A minibinder for a putative Streptomyces spirocyclase

The surface our binder covers belongs to a putative spirocyclase from Streptomyces. It is built from strands and their connecting loops, with a mixture of nonpolar, polar and charged side chains.

The target sequence: MSAQPIQSSDDALRDSVPAESGEVAFPGRPDVAVEMRQLDFLLGDFRIEYTNLTTETVTTGEATCSTRPLADGRFYELTQRVPVPGLVATWLIGWSDVDNRFVSFYYDDWGHHGRFTGPGWVDGHFKLTGDSAVFGARHGFVEDFEIVDSDHLVKHGFVVVGDDLVPGDILHFHRI

The starting minibinder, 79 residues long: GVKMISEQEFKEIKKAIFDVIKKLKEEHPEQDLTYKELVEFVKKNEVVKKKLKKYGIKHPDDIIKHVVLYVMVYLAFFG

Structure prediction before any mutation:
């Protein structure tokens, strides 16, 4: 006689006590937000040619960036390496369903840190706005990405000074 | 609104401020001017004032403080 197969399924559901009026169950892990696809332009490895607009005379230099998914695709990690003067900086960027915005965290091996948000792509610009604690003070920044083509990105960095956006730097990312 | 300062505008603002600082150092070669002293001298300079007004700078004192701090501290790699 075949066993009655179904009761063990019901027993498992009994242990989870369905959300009978007012009861709260532990939520499952959310799926990766579809908005994370907006960050795919950053994935991979890049050589950076940068222009520093903050120095007395405009200076140039080279850096690299490696961007990889973390946390099962829920954040992307950018690792920037600037050999002169010697800096390794990290950006974590992910989508927040609660905030309905991208959220980002910055830190580097000089001990600086920052918090940023942005709406994602708007009119060909991917902007992150926030502030960083650097050199004993908090400074506002806007980081503005544009895509030139699949192998070439440009980021314009600005410092927020009162109500003014002051040019900081320009980074040309070239995919390796 | 937000004033977005262009690269050329900022280059000219920096030059005006740095020229004041260089002249102060030439006139007072044995004096170590502090950040606060440099900011106050630059704020009084008429060329700097006119340049900032020309470009519609909403917060000229803050721009001066930012640029003078920059002479004292290298900020370009952060944020």
């Amino acid at each position: 006689m075949s066993a009655q197969p179904i009761q063990s399924s019901d027993d498992a559901l009994r242990d989870s006590v369905p959300a009978e009026s007012g009861e709260v169950a532990f939520p499952g892990r959310p799926d990766v937000a579809v908005e994370m696809r907006q960050l795919d332009f950053l994935l991979g490895d890049f050589r950076i040619e940068y222009t520093n607009l903050t120095t007395e005379t405009v200076t140039t230099g080279e850096a690299t960036c490696s961007t990889r998914p973390l946390a099962d695709g829920r954040f992307y990690e950018l690792t920037q390496r600037v050999p002169v003067p010697g800096l390794v900086a990290t950006w974590l960027i992910g989508w927040s369903d609660v905030d309905n915005r991208f959220v980002s965290f910055y830190y580097d091996d000089w001990g600086h840190h920052g918090r940023f948000t942005g709406p994602g792509w708007v009119d060909g610009h991917f902007k992150l706005t926030g502030d960083s604690a650097v050199f004993g003070a908090r400074h506002g920044f806007v980081e503005d990405f544009e895509i030139v083509d699949s192998d070439h990105l440009v980021k314009h960095g600005f410092v927020v000074v009162g109500d003014d956006l002051v040019p900081g730097d320009i980074l040309h990312f070239h995919r390796i | 609104g937000v004033k977005m300062i262009s690269e050329q505008e900022f280059k000219e603002i920096k030059k005006a401020i740095f020229d004041v600082i260089k002249k102060l150092k030439e006139e007072h070669p044995e004096q170590d001017l502090t950040y606060k002293e440099l900011v106050e001298f630059v704020k009084k300079n008429e060329v700097v004032k006119k340049k900032l007004k020309k470009y519609g700078i909403k917060h000229p004192d803050d721009i001066i403080k930012h640029v003078v701090l920059y002479v004292m501290v290298y900020l370009a790699f952060f944020g």

Every structure and binding effect here is a computed prediction, and none is an experimental finding. Each round mutates the working design, meaning the best binder so far. We begin with one that cannot be placed reliably on the target.

Q: Do tyrosine in place of Ser6, methionine in place of Leu75 and tryptophan in place of Gly79 favour binding or disfavour it?

A: Neither, the prediction suggests. Trp79 settles against target Trp91, Tyr106, Val134 and Phe141, Met75 meets target Phe135, and Tyr6 grazes target Pro167. These plausible contacts bring no clear gain, so we keep the starting design.

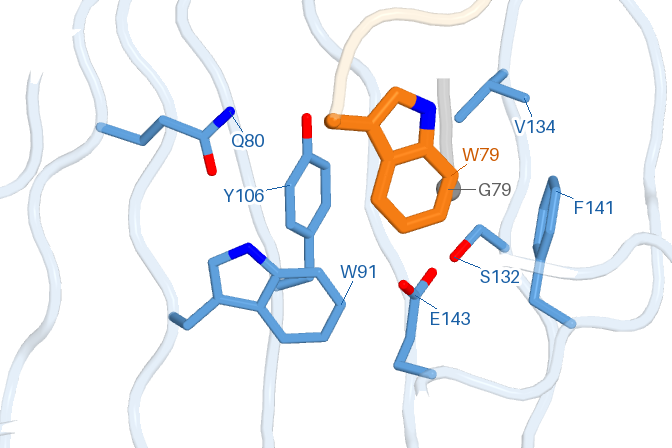
Tryptophan (orange) in place of Gly79 (gray, old binder laid onto the new pose), with target residues in blue, including Trp91, Tyr106, Val134 and Phe141. In every panel, a dashed line is a polar contact in that particular model; only those that persist from model to model count as bonds in the text.

Q: Do leucine in place of Phe10, histidine in place of Lys14 and histidine in place of Gly79 make the binder stickier?

A: No, it is predicted to be less sticky. Two mutations lie in the first helix and one at the chain's end, but neither design has a trustworthy pose to explain the loss. We discard them.

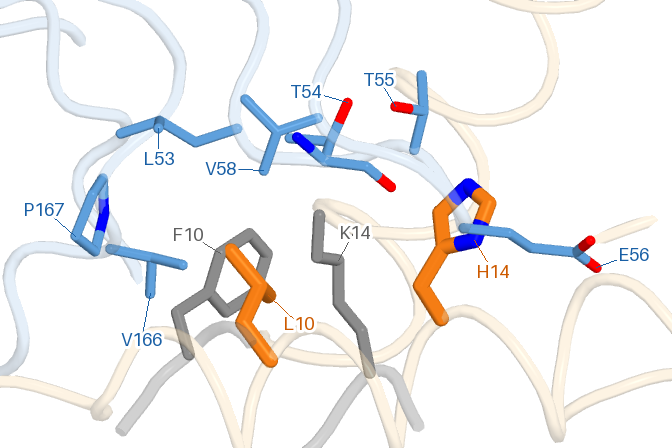
Histidine in place of Lys14 and leucine in place of Phe10, with target Leu53, Thr54, Glu56 and Pro167.

Q: With phenylalanine in place of His66, methionine in place of Tyr70 and phenylalanine in place of Ala76, which binds more strongly, the variant or the working design?

A: The variant is predicted to be stronger, and it becomes the working design. A definite pose emerges: from the fourth helix, Phe66 lies against target Thr54, His139, Val159, Val161 and Val166, Met70 touches target Thr54, and Phe76 finds no lasting partner. A nonpolar ring among valines is a likely benefit, though the round does not isolate it.

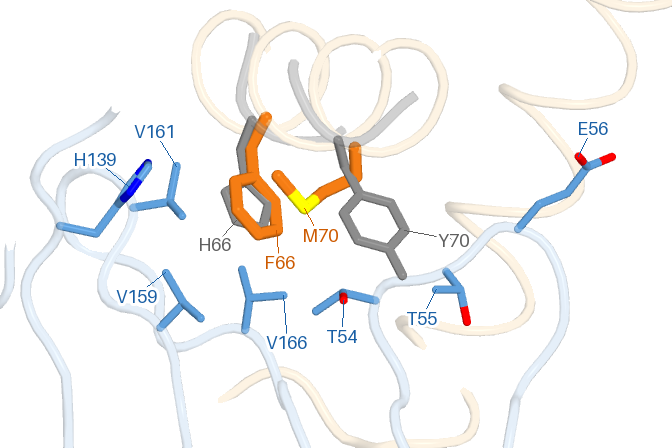
Phenylalanine in place of His66 and methionine in place of Tyr70, with target Thr54, His139, Val159, Val161 and Val166.

Q: How would valine in place of Ala16 change engagement with the target?

A: It leaves modelled engagement about unchanged. Neither side chain at this first-helix position stays in contact with the target, so the added bulk presumably has nothing to grip. Alanine stays.

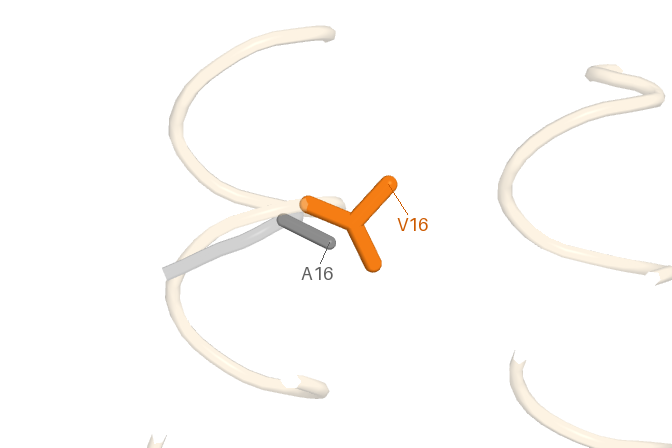
Valine in place of Ala16, with no target residue near enough to draw.

Q: What follows from lysine in place of Glu7, glutamine in place of Phe18 and alanine in place of Ile63?

A: Decline, predicted to be large. In the working design, Glu7 rests on target Leu53, Phe18 on target Thr55 and Glu56, and Ile63 on target Val161. The variant can no longer be placed reliably, perhaps because the first and fourth helices both lose nonpolar surface. We drop it.

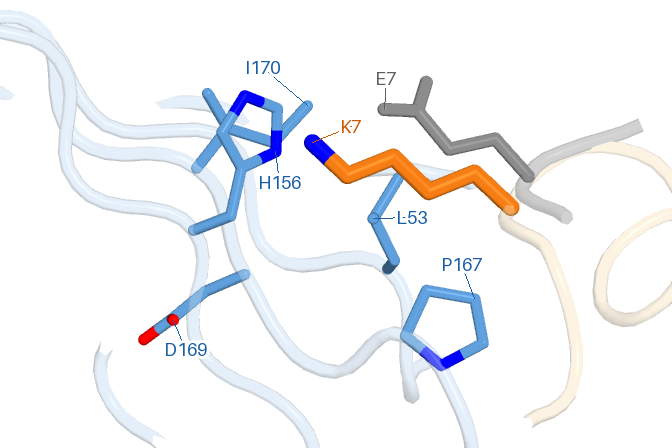
Lysine in place of Glu7, laid onto the earlier pose, with target Leu53, His156, Pro167 and Asp169.

Q: Do serine in place of Asp19, valine in place of Ile64 and arginine in place of Met72 favour binding or disfavour it?

A: They favour predicted binding, and all three go forward. None of these helical positions holds a steady contact with the target before or after, so the contacts do not explain the gain.

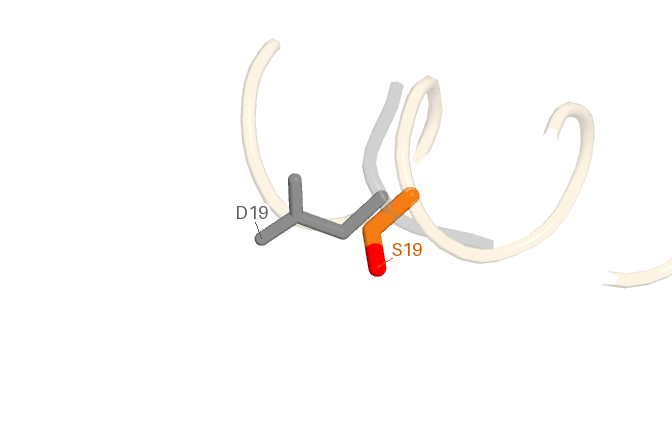
Serine in place of Asp19, with no target residue within drawing distance.

Q: Does leucine in place of Phe18 make the binder stickier?

A: Yes, stickier as computed, and we keep it. Both side chains lean from the first helix onto target Glu56, but now binder Ile5 also meets target Val166, and binder Phe66 picks up target Thr54. This lone mutation earns the credit, possibly because a smaller nonpolar side chain lets the binder seat itself better.

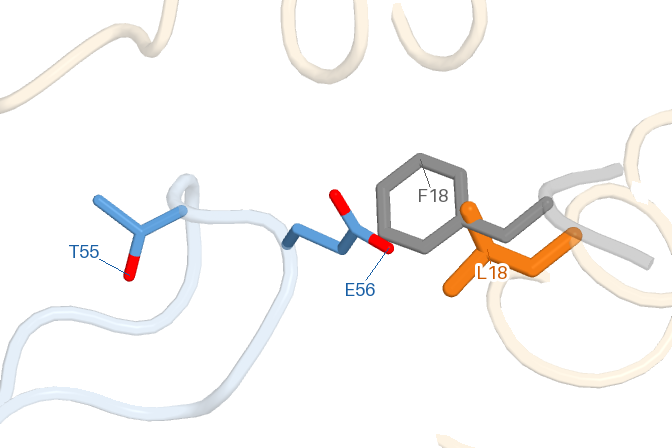
Leucine in place of Phe18, with target Thr55 and Glu56.

Q: How does a variant with glutamate in place of Lys22, leucine in place of Val48 and lysine in place of Pro60 rank against the working design?

A: It is predicted to bind far more strongly, and we adopt it. None of these positions, in the first, third and fourth helices, steadily touches the target in either design, yet the pose shifts. Binder Val2 gains target Asp163 and binder Met4 gains target Pro167, while binder Lys3, Ile5 and Glu7 give up some packing. Binder Glu9 also comes near the like charge of target Asp164. The benefit seems indirect.

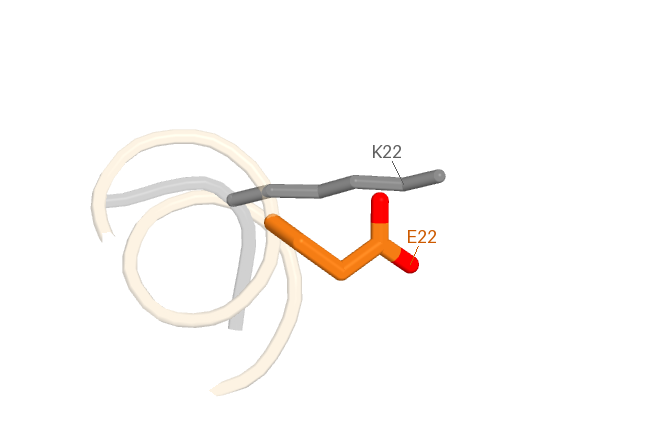
Glutamate in place of Lys22, with the old binder laid onto the new pose and no target residue close enough to draw.

Q: How would threonine in place of Phe10, valine in place of Leu69 and valine in place of Arg72 change engagement?

A: They greatly weaken predicted engagement and are dropped. In the working design, Phe10 covers target Leu53, Thr54, Val166 and Pro167, and Leu69 fits among target Phe135, His139, Phe141 and Val159. Arg72 by now lies against target Phe135 and hydrogen-bonds to its backbone. The variant has no dependable pose; its shorter side chains may fail to reach, and their beta-branching may also strain the helices.

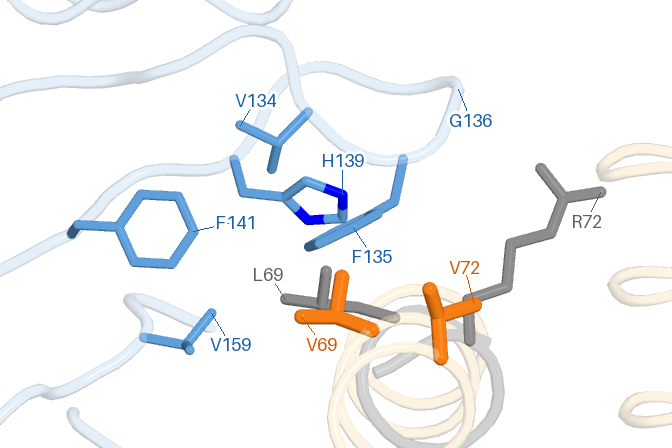
Valine in place of both Leu69 and Arg72, with target Phe135, His139, Phe141 and Val159.

Q: What verdict describes the effect of arginine in place of Lys3, alanine in place of Ile5 and leucine in place of Arg72?

A: Decline, by prediction. In the binder's opening loop, backbone hydrogen bonds survive and Arg3 adds a salt bridge to target Asp164, but Ala5 loses isoleucine's packing against target Leu165 and Val166. Leu72 still touches target Phe135 but has no side-chain donor for its backbone. The losses apparently outweigh the new bridge, and the working design stands.

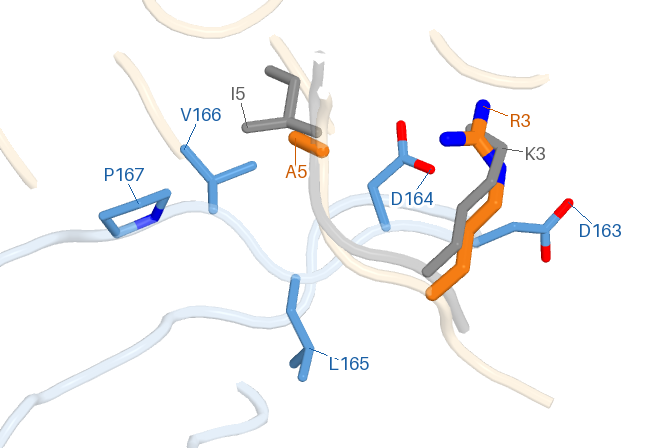
Alanine in place of Ile5 and arginine in place of Lys3, with target Asp163 through Pro167.

Q: Do glutamate in place of Lys14, alanine in place of Arg72 and tyrosine in place of Phe76 favour binding or disfavour it?

A: They disfavour it in the model, so none is kept. Reversing the charge at binder position 14 breaks a salt bridge with target Glu56, though Glu14 hydrogen-bonds to the backbone of target Thr55. Ala72 forfeits the hydrogen bond to target Phe135. Phe76 has been nestling among target Pro85, Leu87, Trp110 and Phe135, and the more polar tyrosine loses the proline and leucine. Packing gained elsewhere seems insufficient to compensate.

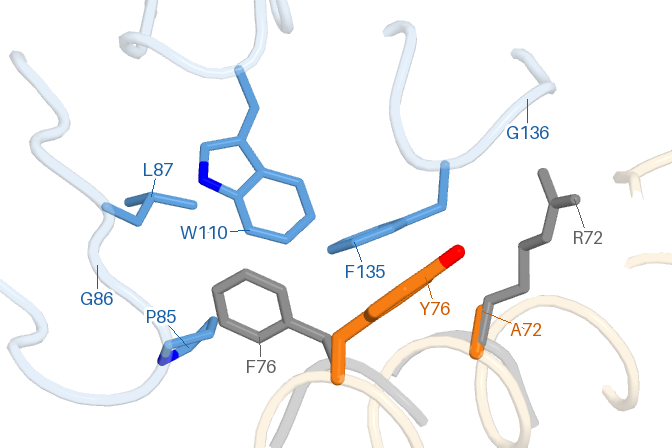
Tyrosine in place of Phe76 and alanine in place of Arg72, with target Pro85, Leu87, Trp110 and Phe135.

Q: Is the binder stickier with alanine in place of Ile21, asparagine in place of Met70 and histidine in place of Phe78?

A: No, it is expected to be far less sticky. Ala21 loses a glancing touch on target Thr55, Asn70 adds a hydrogen bond to target Thr54, and His78 meets target Thr59 where phenylalanine meets Thr57. The pose shifts, costing binder Val2 its packing and binder Lys3 its backbone bond to target Asp163. That distant loosening may be the larger harm. We discard the variant.

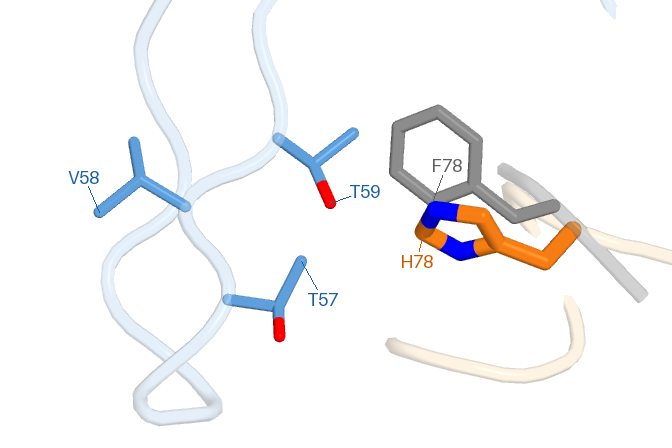
Histidine in place of Phe78, with target Thr57, Val58 and Thr59.

Q: With glutamate in place of Val2, threonine in place of Asp62 and alanine in place of Lys65, which binds more strongly, the variant or the working design?

A: The working design is predicted to, and it stays. Val2 rests on target Asp163 and Leu165, whereas Glu2 only skims this acidic turn, perhaps repelled by it. In the fourth helix, Thr62 has a fainter hold on target Val161 and Gly162, and Ala65 loses lysine's hydrogen bond to the backbone of target Arg138 and most of its contact with target His139.

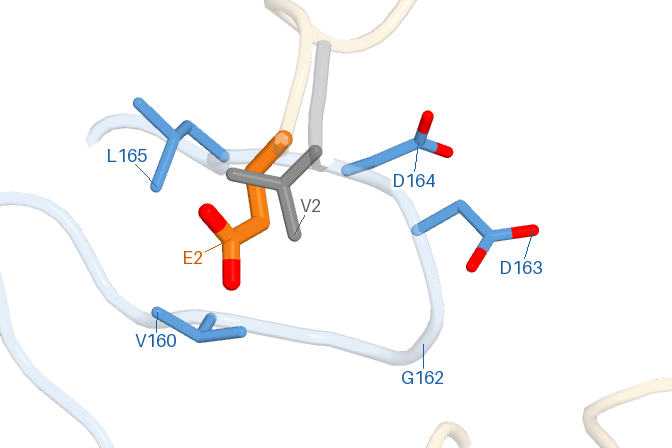
Glutamate in place of Val2, with target Val160, Asp163, Asp164 and Leu165.

Q: How would leucine in place of Met4, aspartate in place of Lys60 and glutamine in place of Met70 change engagement?

A: Computed engagement is about the same, so we keep the working design. Leu4 retains target Phe158 and Pro167 but loses Leu165, and binder position 60 remains out of contact. Gln70 adds hydrogen bonds to target Asn52 and Thr54, while binder His59 loses its bond to target Asp163. Gains and losses may simply cancel.

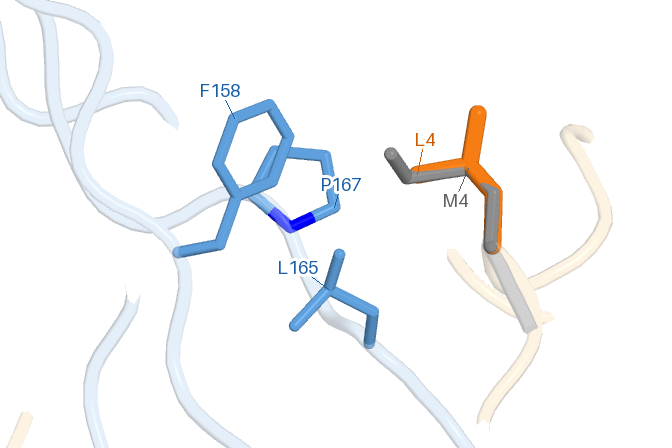
Leucine in place of Met4, with target Phe158, Leu165 and Pro167.

Q: What comes of methionine in place of Lys14, phenylalanine in place of Leu18 and glutamate in place of Tyr35?

A: Decline, and a steep one in the prediction. Met14 and Phe18 both meet target Leu53, giving up target Thr54 and Thr55 and the salt bridge to Glu56. In the second helix, Tyr35 lies on target Gly136 and Ala137, which glutamate merely brushes, and binder Arg72 loses its hydrogen bond nearby. Several supports seem to fail together, and we keep none of the mutations.

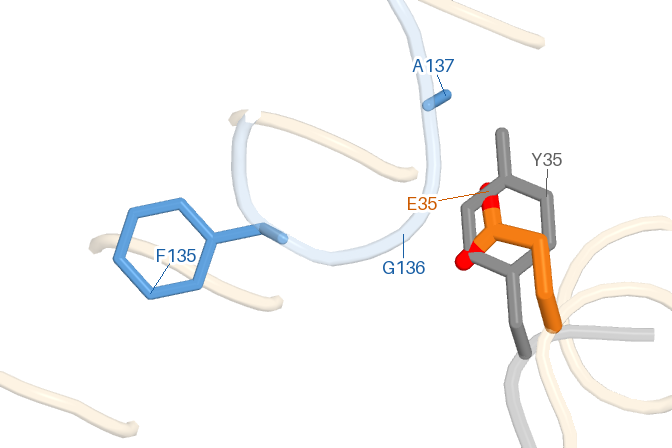
Glutamate in place of Tyr35, with target Phe135, Gly136 and Ala137.

Q: Does valine in place of Ile63 favour binding or disfavour it?

A: Neither, as modelled. Both side chains only graze target Val161 from the fourth helix, so trimming one carbon probably changes little. Isoleucine stays.

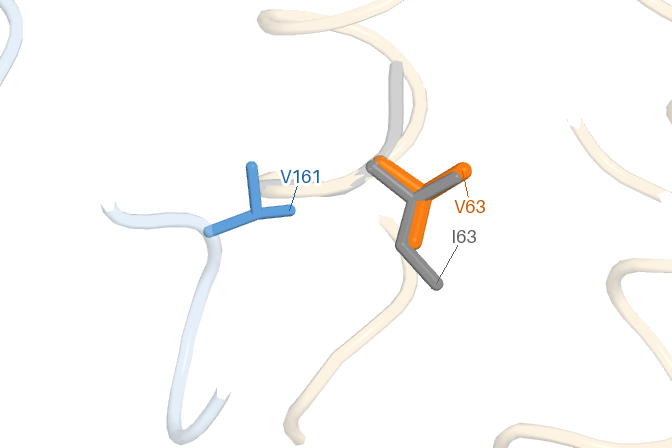
Valine in place of Ile63, with target Val161.

Q: Do lysine in place of Glu9, phenylalanine in place of Lys51 and asparagine in place of Lys58 make the binder stickier?

A: Yes, it is predicted to be stickier, and all three are kept. Glu9 holds a negative charge beside target Asp164, whereas Lys9 packs against that residue and forms a salt bridge. Phe51, in the third helix, has no steady target partner, and Asn58, in a loop, loses a faint touch on target Asp163. Turning repulsion into attraction is the likeliest explanation, although Lys9 is not tested alone.

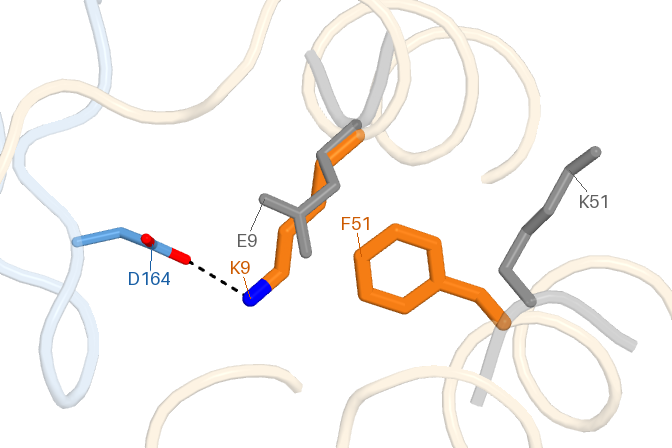
Lysine in place of Glu9 and phenylalanine in place of Lys51, with target Asp164.

Q: How does a variant with isoleucine in place of Val2, leucine in place of Phe10 and alanine in place of Leu69 rank against the working design?

A: The working design has the stronger predicted binding and stays. Ile2 sits much as valine does, on target Val160 and Leu165. But Leu10 keeps only target Pro167 from phenylalanine's broad footprint, and Ala69 keeps only target His139. Binder Lys14 also loses its salt bridge. The smaller side chains probably leave both nonpolar patches underfilled.

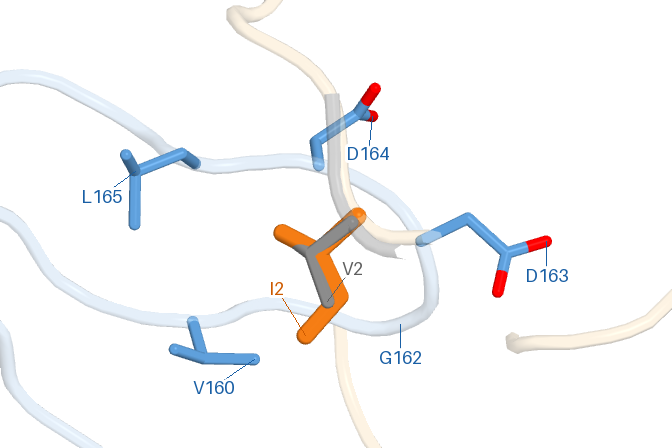
Isoleucine in place of Val2, with target Val160, Asp163, Asp164 and Leu165.

The best design overall is therefore the one from round seventeen, predicted to bind far better than the start. It carries Phe66, Met70 and Phe76 from round three; Ser19, Val64 and Arg72 from round six; Leu18 from round seven; Glu22, Leu48 and Lys60 from round eight; and finally Lys9, Phe51 and Asn58.

Its sequence: GVKMISEQKFKEIKKAILSVIEKLKEEHPEQDLTYKELVEFVKKNEVLKKFLKKYGINHKDDIVKFVVLMVRVYLFFFG

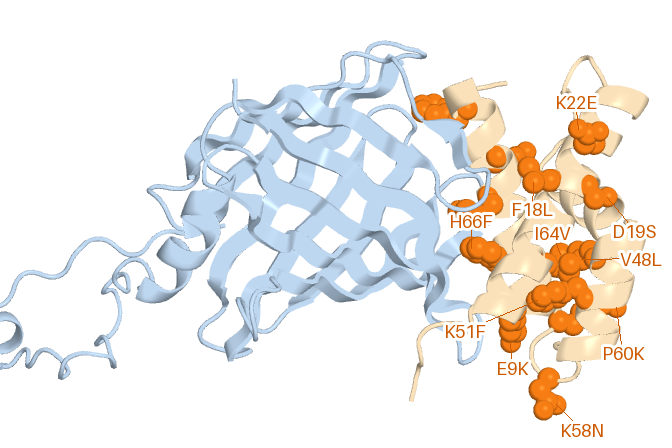
The final complex, with the target pale blue, the binder pale orange and side chains that differ from the start as orange spheres.

So what does this target want? The predictions favour substantial nonpolar side chains along the binder's fourth helix: Phe66 on target Val159, Val161 and Val166, Leu69 against target Phe135 and Phe141, and Phe76 beside target Pro85, Leu87 and Trp110. On the first helix they favour Phe10 spanning target Leu53 and Pro167, and leucine over phenylalanine at position 18, the only gain traced to a single mutation. The binder's opening loop pairs its backbone with target Asp163 and Leu165, supported by its own nonpolar Val2, Met4 and Ile5.

Around that core, the predictions favour binder Lys9 and Lys14 opposite target Asp164 and Glu56, binder Lys65 and Arg72 reaching the target backbone at Arg138 and Phe135, and binder Tyr35 over target Gly136 and Ala137. They argue against shrinking the nonpolar anchors, placing acids beside the target's acids, or trading away those long hydrogen-bond donors, though this evidence comes from grouped mutations. They also suggest that an added contact need not help, and that positions away from the interface deserve attention because they may change how the whole binder sits.